Target, a bacterial C4-type zinc ribbon domain-containing protein: MKSLTEKLLVLQDIEIKLKEIRSEDYLKAGFTINEEKLLEIESYKQKLESEIPPNYLRKFKALFNKYSRAVASVYENTCTNCFSKLPTGIKKPLENELIFCNVCGMILYFP

Starting antibody Fv: VH: EVQLLESGGGLVQPGGSLRLSCAASGFIPNVPLEAWVRQAPGKGLEWVSLLLLNGLFTYYADSVKGRFTISRDNSKNTLFLQMNRLRVEDTAVYFCVRLVFIDKEPKLLWGRGTLVTVSS VL: DIQMTQSPSTLSASVGDRVTMTCRASQTVGSLLAWYQQKPGKAPKLLIYQASKLQSGIPSRFSGSGSGTEFTLTISSLQPDDVATYYCQQLRSNNTFGLGTKVEIK

Predicted starting complex, target first:
Amino acid sequence: MKSLTEKLLVLQDIEIKLKEIRSEDYLKAGFTINEEKLLEIESYKQKLESEIPPNYLRKFKALFNKYSRAVASVYENTCTNCFSKLPTGIKKPLENELIFCNVCGMILYFP
Amino acid sequence: EVQLLESGGGLVQPGGSLRLSCAASGFIPNVPLEAWVRQAPGKGLEWVSLLLLNGLFTYYADSVKGRFTISRDNSKNTLFLQMNRLRVEDTAVYFCVRLVFIDKEPKLLWGRGTLVTVSS
Amino acid sequence: DIQMTQSPSTLSASVGDRVTMTCRASQTVGSLLAWYQQKPGKAPKLLIYQASKLQSGIPSRFSGSGSGTEFTLTISSLQPDDVATYYCQQLRSNNTFGLGTKVEIK
Repeated sequence: MKSLTEKLLVLQDIEIKLKEIRSEDYLKAGFTINEEKLLEIESYKQKLESEIPPNYLRKFKALFNKYSRAVASVYENTCTNCFSKLPTGIKKPLENELIFCNVCGMILYFP
Repeated sequence: EVQLLESGGGLVQPGGSLRLSCAASGFIPNVPLEAWVRQAPGKGLEWVSLLLLNGLFTYYADSVKGRFTISRDNSKNTLFLQMNRLRVEDTAVYFCVRLVFIDKEPKLLWGRGTLVTVSS
Repeated sequence: DIQMTQSPSTLSASVGDRVTMTCRASQTVGSLLAWYQQKPGKAPKLLIYQASKLQSGIPSRFSGSGSGTEFTLTISSLQPDDVATYYCQQLRSNNTFGLGTKVEIK
């Protein structure tokens, strides 16, 4: 069973890749994803969103809309989005909670 | 120039199995779509399988459903096609295809192809 | 499913000739049609996208036209390097290919 942060990481990957697939520029490559397949992906995305508390989903969408990302990994106690060190005592959240970077506001993923 | 390199083709008897692999000769970041396309001798091109979103969605031609499985190894950025219960009509050159972005331009990269021959 | 029919199956012409081949779709595909060149032992190469737009790096002697169900690929002056099989591909649904037109030099 995925944690809330892991669900949001999957959602972020879906959003990024759908944005690329829907770009009219990919028609220059000689391929399209048909409407039926796009609807299937959208349905999966909506199901995943329904498993996320609405307040956290709103925060995710606001971050993604503004920055084209919302979840950043932590490496050696450092946010990989802004490269700031996390405050002492910050640790992996419970499965149903989120932790945010105090500098850039990204949702933190502890691998 | 980055190239896709297929391997694993060869001669196999009907009912047998083969696993095709596809690797890149260099770094290719973020690949939203990968596929296998085959071409029977003297015939046209046929989409065999699609893998979207790192394997969240997979699609198969009706002729291979239940017998072929597309997958990838994310750690090695390698695409696979597991082919089971092979039939004579599966004989073809199999091309690996990936949608990539080079200088922000979308492009389908095609491999050189690997020959699969299914024969008694 | 949208079926793609190409004609002729084989076309023989002399160097310098104007060469025309056609692609017919069983249903309208609008302008969502691509043309590919494939030489023996090689992967297909995209020539034309969206029916008439020339892909970068492709010689200007290649052109495409048509919309809906009828499409044409033209080579204005055939060169030896153009010996190949040419495929159309509809991009409205399953990206289906035609069976190809093989171009040969007399």

The site comprises two helical stretches of the target, roughly Val10 to Ala29 and Lys37 to Tyr44, and the intervening loop around Phe31. Initially, heavy CDR2 lies against the helices, while both chains meet the loop.

Antibody residues are marked heavy or light and numbered sequentially along each chain; unmarked residues are the target's. All structures and binding outcomes here come from computation rather than experiment. Each variant is built on and compared with the current lead, initially the starting design.

## Variant 1

Heavy L52T and L99I accompany light Y49R and N95H. The original residues respectively contact Ile33, graze Ala29, lie against Leu27 and Lys28, and engage Phe31 and the Thr32 backbone. With these edits included, the binder is predicted to fall far below the current lead. No reliable pose emerges, so the cause is unresolved.

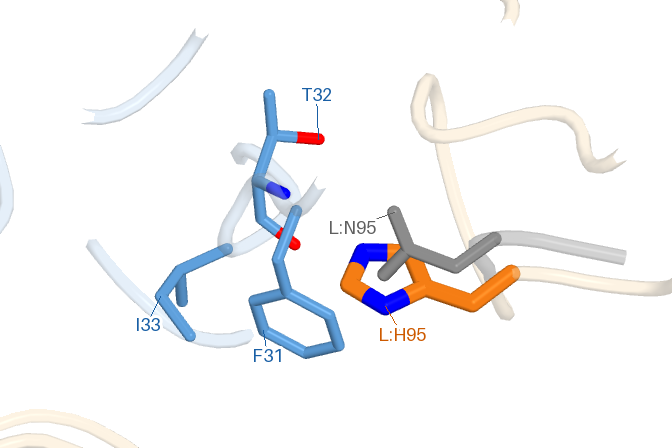
Light N95H overlaid on the earlier pose near Phe31, Thr32 and Ile33, with the old side chain gray, the new orange and target residues blue. Throughout, dashed lines are the polar contacts of just the one model drawn; the discussion ignores those that don't recur across predictions.

## Variant 2

Heavy L33V shortens a CDR1 residue resting on Phe31. Its predicted consequence for complex formation is a gain, and it enters the current lead. Valine still meets Phe31, while heavy Leu50 now reaches Lys37 and light Leu91 reaches Leu27. The smaller side chain may let neighboring residues settle closer.

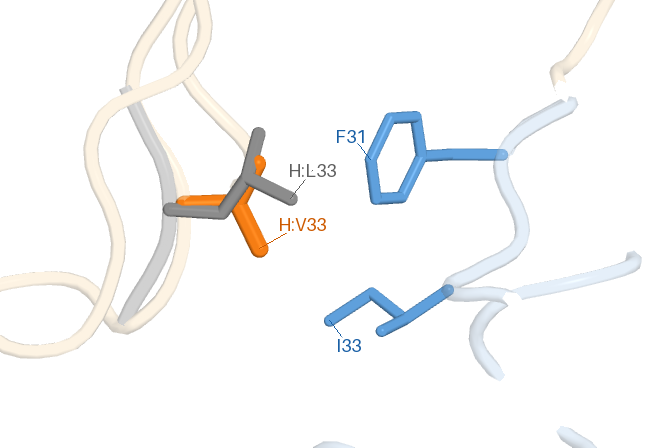
Heavy L33V beside Phe31 and Ile33.

## Variant 3

Heavy V33M, F101Y and K107P accompany light G30R. Heavy Val33 contacts Phe31 and heavy Lys107 grazes Ala29; the others have no consistent partner. By prediction, the set severely impairs binding, and it is dropped. The complex cannot be modelled reliably, though crowding by methionine or a proline-distorted CDR3 is conceivable.

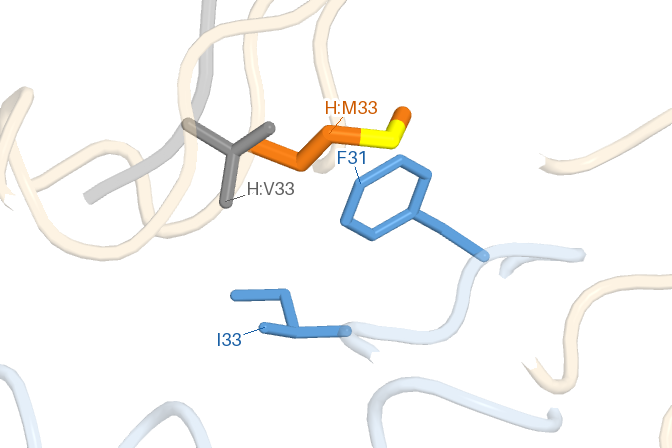
Heavy V33M overlaid on the earlier pose near Phe31 and Ile33.

## Variant 4

Heavy L53F alters a CDR2 contact with Ile14 and Lys17, and light L32F a CDR1 contact with Leu27. The variant is expected to gain affinity and becomes the current lead. Both rings retain those partners, and heavy Phe53 adds Ile21 and Ile41. Fuller hydrophobic packing between the helices is a plausible reason, although neither edit is tested alone.

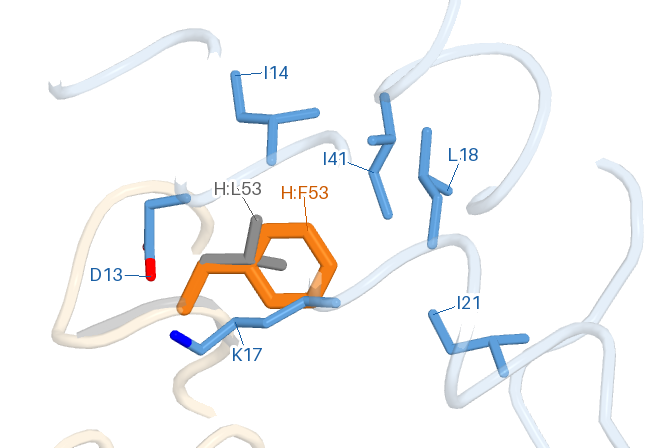
Heavy L53F among Ile14, Lys17, Ile21 and Ile41.

## Variant 5

Heavy P29S replaces a CDR1 proline with no lasting target contact. Predicted recognition of the target is essentially unchanged, and the current lead stands. Serine also finds no partner, suggesting a position outside the interface.

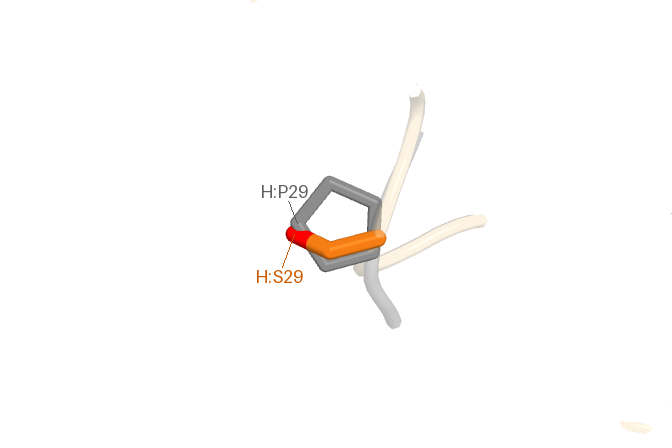
Heavy P29S, with no target residue close enough to draw.

## Variant 6

Heavy L99A trims a CDR3 leucine lying against Tyr26 and Phe31. The computed outcome is a large loss of binding, so leucine stays. Alanine keeps Phe31 but not Tyr26. Light Ser93 gains a backbone hydrogen bond to Asn34, but heavy Trp47 leaves Phe31, heavy Phe101 leaves Asp25 and light Phe32 leaves Leu27. Leucine's bulk probably supports the surrounding packing.

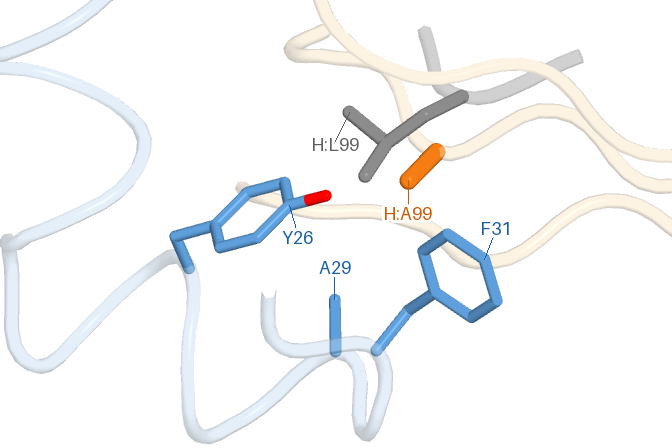
Heavy L99A beside Tyr26, Ala29 and Phe31.

## Variant 7

Heavy L108R changes a CDR3 residue touching Ala29 and Phe31. As long as it is included, the binder is expected to trail the current lead by far, and it is rejected. Arginine hydrogen-bonds to the Gly30 backbone, but it, heavy Trp47 and heavy Leu50 all lose Phe31. A charge seems to disrupt this nonpolar cluster more than new helix contacts elsewhere can offset.

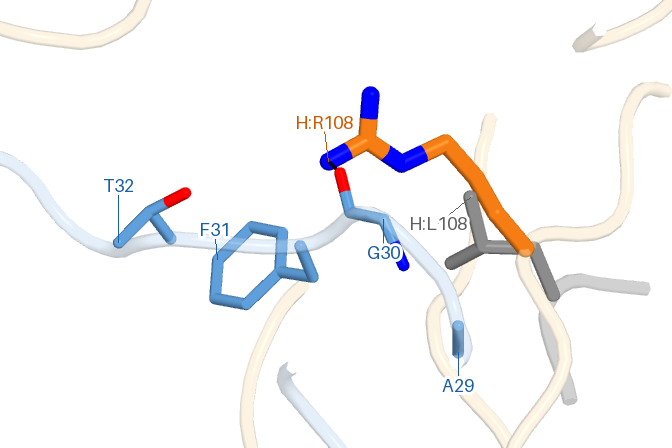
Heavy L108R beside Ala29, Gly30 and Phe31.

## Variant 8

In CDR3, heavy L99R replaces a contact with Tyr26 and Phe31, and heavy P106H one with Asp25. The modelled consequence for complex formation is a large loss, and neither is kept. Arginine hydrogen-bonds to the backbone of Tyr26, Ala29 and Gly30, and histidine touches Glu20, Asp25 and Tyr26. Heavy Trp47 and heavy Leu50 again lose Phe31, suggesting that the added contacts cannot replace the original packing.

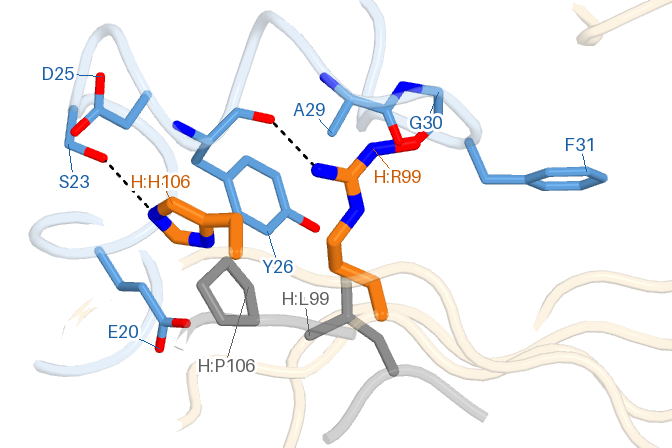
Heavy L99R and P106H near Glu20, Asp25, Tyr26 and Phe31.

## Variant 9

Light S93A removes a hydroxyl from a CDR3 residue skimming Thr32 and Asn34. By prediction it makes no real difference to binding, and it is not adopted. Alanine skims the same residues, so the hydroxyl appears dispensable.

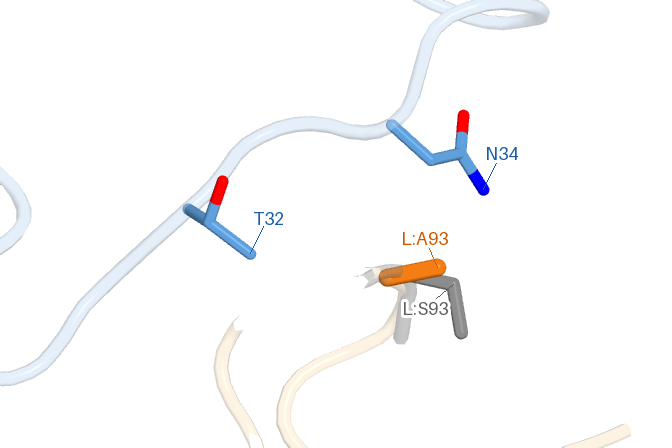
Light S93A beside Thr32 and Asn34.

## Variant 10

Heavy F57K replaces a CDR2 ring against Ile41 and Tyr44, while light S93F enlarges the serine near Thr32 and Asn34. The variant is predicted to lose much of its affinity and is discarded. No dependable pose results. Lysine may suit the hydrophobic patch poorly, or the new ring may crowd the loop.

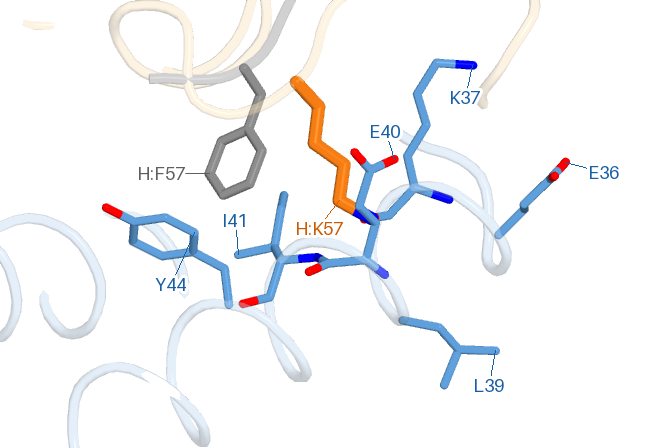
Heavy F57K overlaid on the earlier pose near Glu40, Ile41 and Tyr44.

## Variant 11

The edits are heavy I28S, N30D, L56R and F101Y. Beforehand, heavy Ile28 has no stable contact, heavy Asn30 grazes Lys17, heavy Leu56 meets Ile14 and Tyr44, and heavy Phe101 meets Glu20, Asp25 and Tyr26. Predicted recognition of the target is better, and all four enter the current lead.

The serine remains unengaged. The aspartate forms a salt bridge with Lys17, despite the like charge of nearby Asp13. The arginine keeps leucine's partners and extends to Val10, and the tyrosine hydrogen-bonds to Glu20 and Tyr26. Light Gln50 also gains a hydrogen bond to Glu24. Polar pairing and longer reach may both help, but no single edit can be credited.

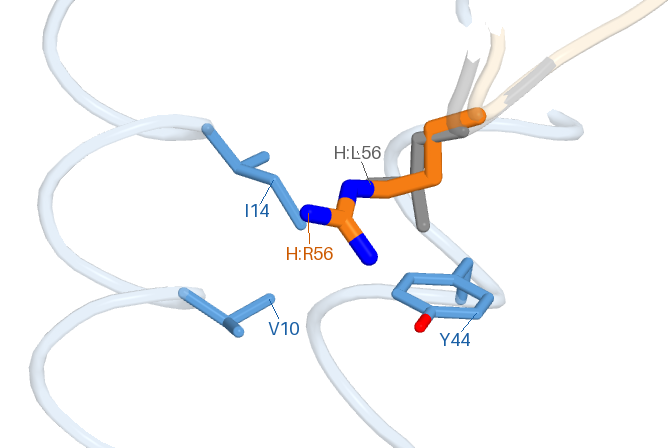
Heavy L56R beside Val10, Ile14 and Tyr44.

## Variant 12

Heavy F53V, F57M and L99S accompany light Q50Y. Heavy Phe53 spans the helices, heavy Phe57 covers Ile41 and Tyr44, heavy Leu99 touches Tyr26, and light Gln50 hydrogen-bonds to Glu24. The computed outcome is a steep loss of binding, leaving the current lead in place. Without a trustworthy pose, lost hydrophobic bulk is only a possible explanation.

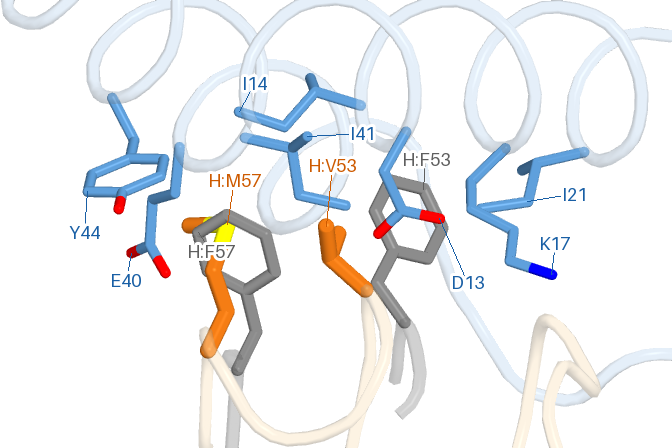
Heavy F53V and F57M near Ile14, Ile21, Ile41 and Tyr44.

## Variant 13

Light V29I enlarges a CDR1 residue lacking any persistent target contact. With it included, the binder is predicted to track the current lead closely, and valine stays. Isoleucine is likewise unengaged. Light Gln50 and light Lys53 lose Glu24 while light Ser93 gains a backbone hydrogen bond with Asn34, changes that may balance.

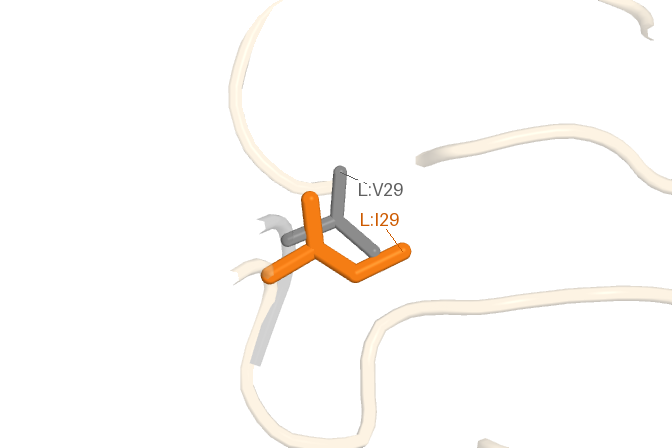
Light V29I, with no target residue near enough to show.

## Variant 14

Heavy K107E reverses a charge at the fringe of Ala29, and light N94D alters a hydrogen-bonding partner of Asn34. The expected consequence for complex formation is negligible, and neither is retained. Glutamate stays peripheral, and aspartate rests against Asn34 with the bond preserved, which probably explains the tolerance.

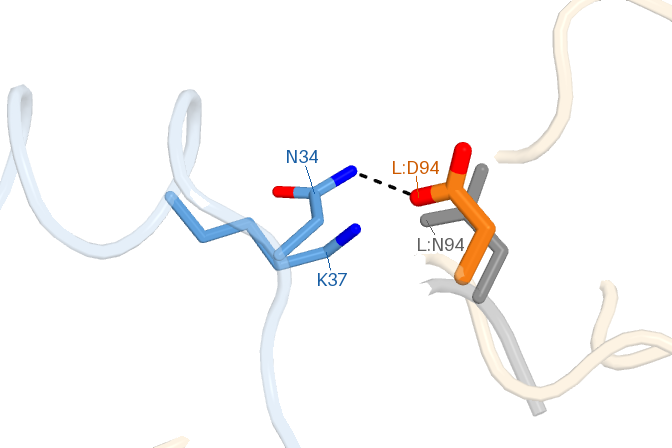
Light N94D beside Asn34 and Lys37.

## Variant 15

Heavy L52K and Y59G accompany light Y49F and K53Y. Heavy Leu52 contacts Ile21, Phe31 and Ile33; heavy Tyr59 touches Lys37 and hydrogen-bonds to Glu40; light Tyr49 meets Lys28; and light Lys53 forms a salt bridge with Glu24. As modelled, the set greatly impairs binding and is dropped. No credible pose is available, but burying a charge while removing polar partners could be responsible.

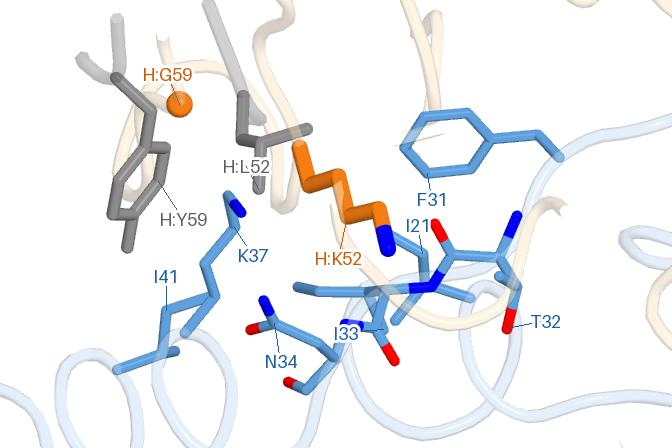
Heavy L52K and Y59G overlaid on the earlier pose near Ile21, Phe31, Ile33 and Lys37.

## Variant 16

Heavy F57W enlarges the ring on Ile41 and Tyr44, and heavy P106L replaces the proline on Asp25 and Tyr26. The variant is expected to lose affinity sharply and is not kept. Leucine retains proline's partners, but tryptophan trades Tyr44 for Ile14 and Lys17. Heavy Asp30 and heavy Pro32 lose Lys17, although heavy Arg56 pairs with Asp13. The larger ring may displace its neighbors, or CDR3 may need proline's rigidity.

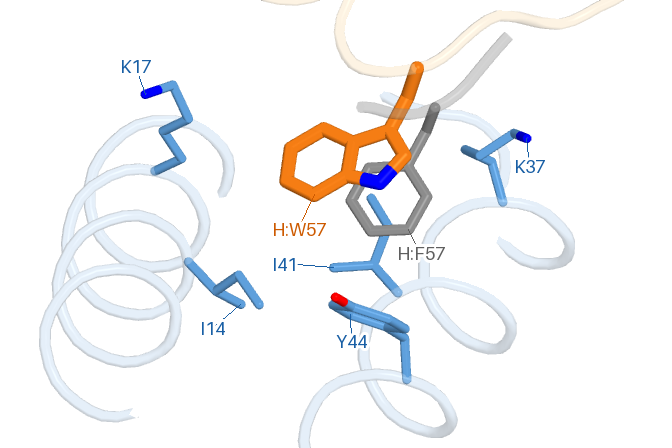
Heavy F57W among Ile14, Lys17, Ile41 and Tyr44.

## Variant 17

Heavy R56L and Y101F revert the arginine on Val10, Ile14 and Tyr44 and the tyrosine bonded to Glu20 and Tyr26. Predicted recognition of the target is poorer, so the current lead stands. Leucine no longer reaches Val10, phenylalanine touches Tyr26 without hydrogen bonding, and heavy Phe53 loses Ile21. At least one of the replaced residues therefore appears to contribute.

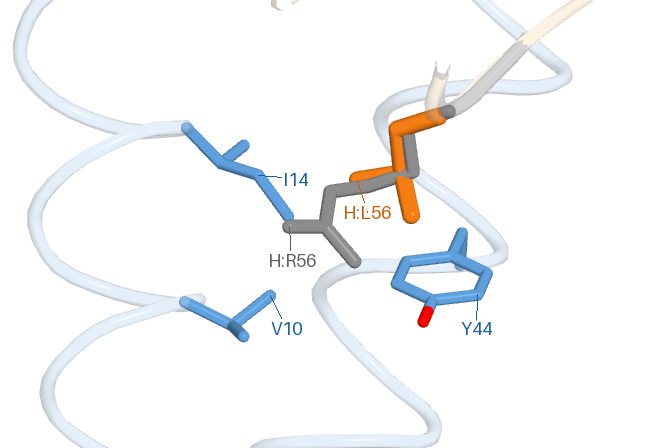
Heavy R56L beside Val10, Ile14 and Tyr44.

## Final design and target preferences

Variant 11 is the best overall, with a confidently modelled interface and far better predicted binding than the start. It carries heavy I28S, N30D, L33V, L53F, L56R and F101Y, plus light L32F.

Final sequence: VH: EVQLLESGGGLVQPGGSLRLSCAASGFSPDVPVEAWVRQAPGKGLEWVSLLLFNGRFTYYADSVKGRFTISRDNSKNTLFLQMNRLRVEDTAVYFCVRLVYIDKEPKLLWGRGTLVTVSS VL: DIQMTQSPSTLSASVGDRVTMTCRASQTVGSFLAWYQQKPGKAPKLLIYQASKLQSGIPSRFSGSGSGTEFTLTISSLQPDDVATYYCQQLRSNNTFGLGTKVEIK

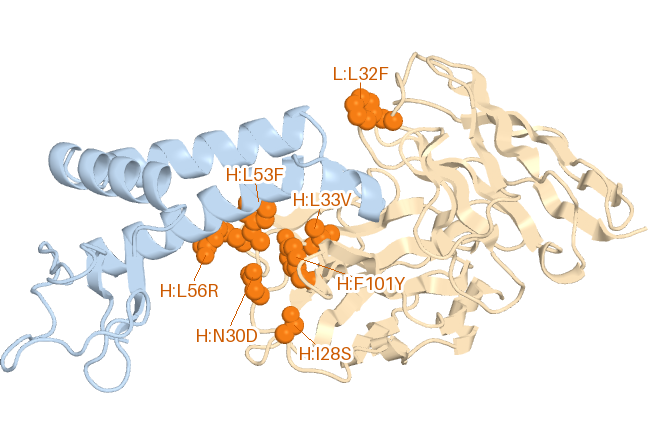
The final complex, with the target pale blue, the binder pale orange and side chains that differ from the start as orange spheres.

The predictions favor a nonpolar enclosure for Phe31, formed by a compact heavy Val33 with heavy Trp47, heavy Leu50, heavy Leu52 and light Leu91. Leucines at heavy 99 and 108 flank it against Tyr26 and Ala29, while light Gln89, light Leu91 and light Asn95 hydrogen-bond to the target loop.

On the helices, the favored design has phenylalanines at heavy 53 and 57 over the patch around Ile41, another at light 32 on Leu27, and a long arginine at heavy 56 reaching Val10. Polar partners surround these: heavy Asp30 for Lys17, heavy Tyr101 for Glu20 and Tyr26, heavy Tyr59 for Glu40, and light Lys53 for Glu24. Support for these rests on combined edits or modelled contacts alone.

The predictions disfavor alanine at heavy 99 and arginine at heavy 108, even when new hydrogen bonds appear. Less directly, they argue against polar residues at heavy 52 and replacing heavy Phe57. The modest edits at heavy 29, light 29 and light 93, and the acidic pair at heavy 107 and light 94, appear tolerated but offer no predicted gain.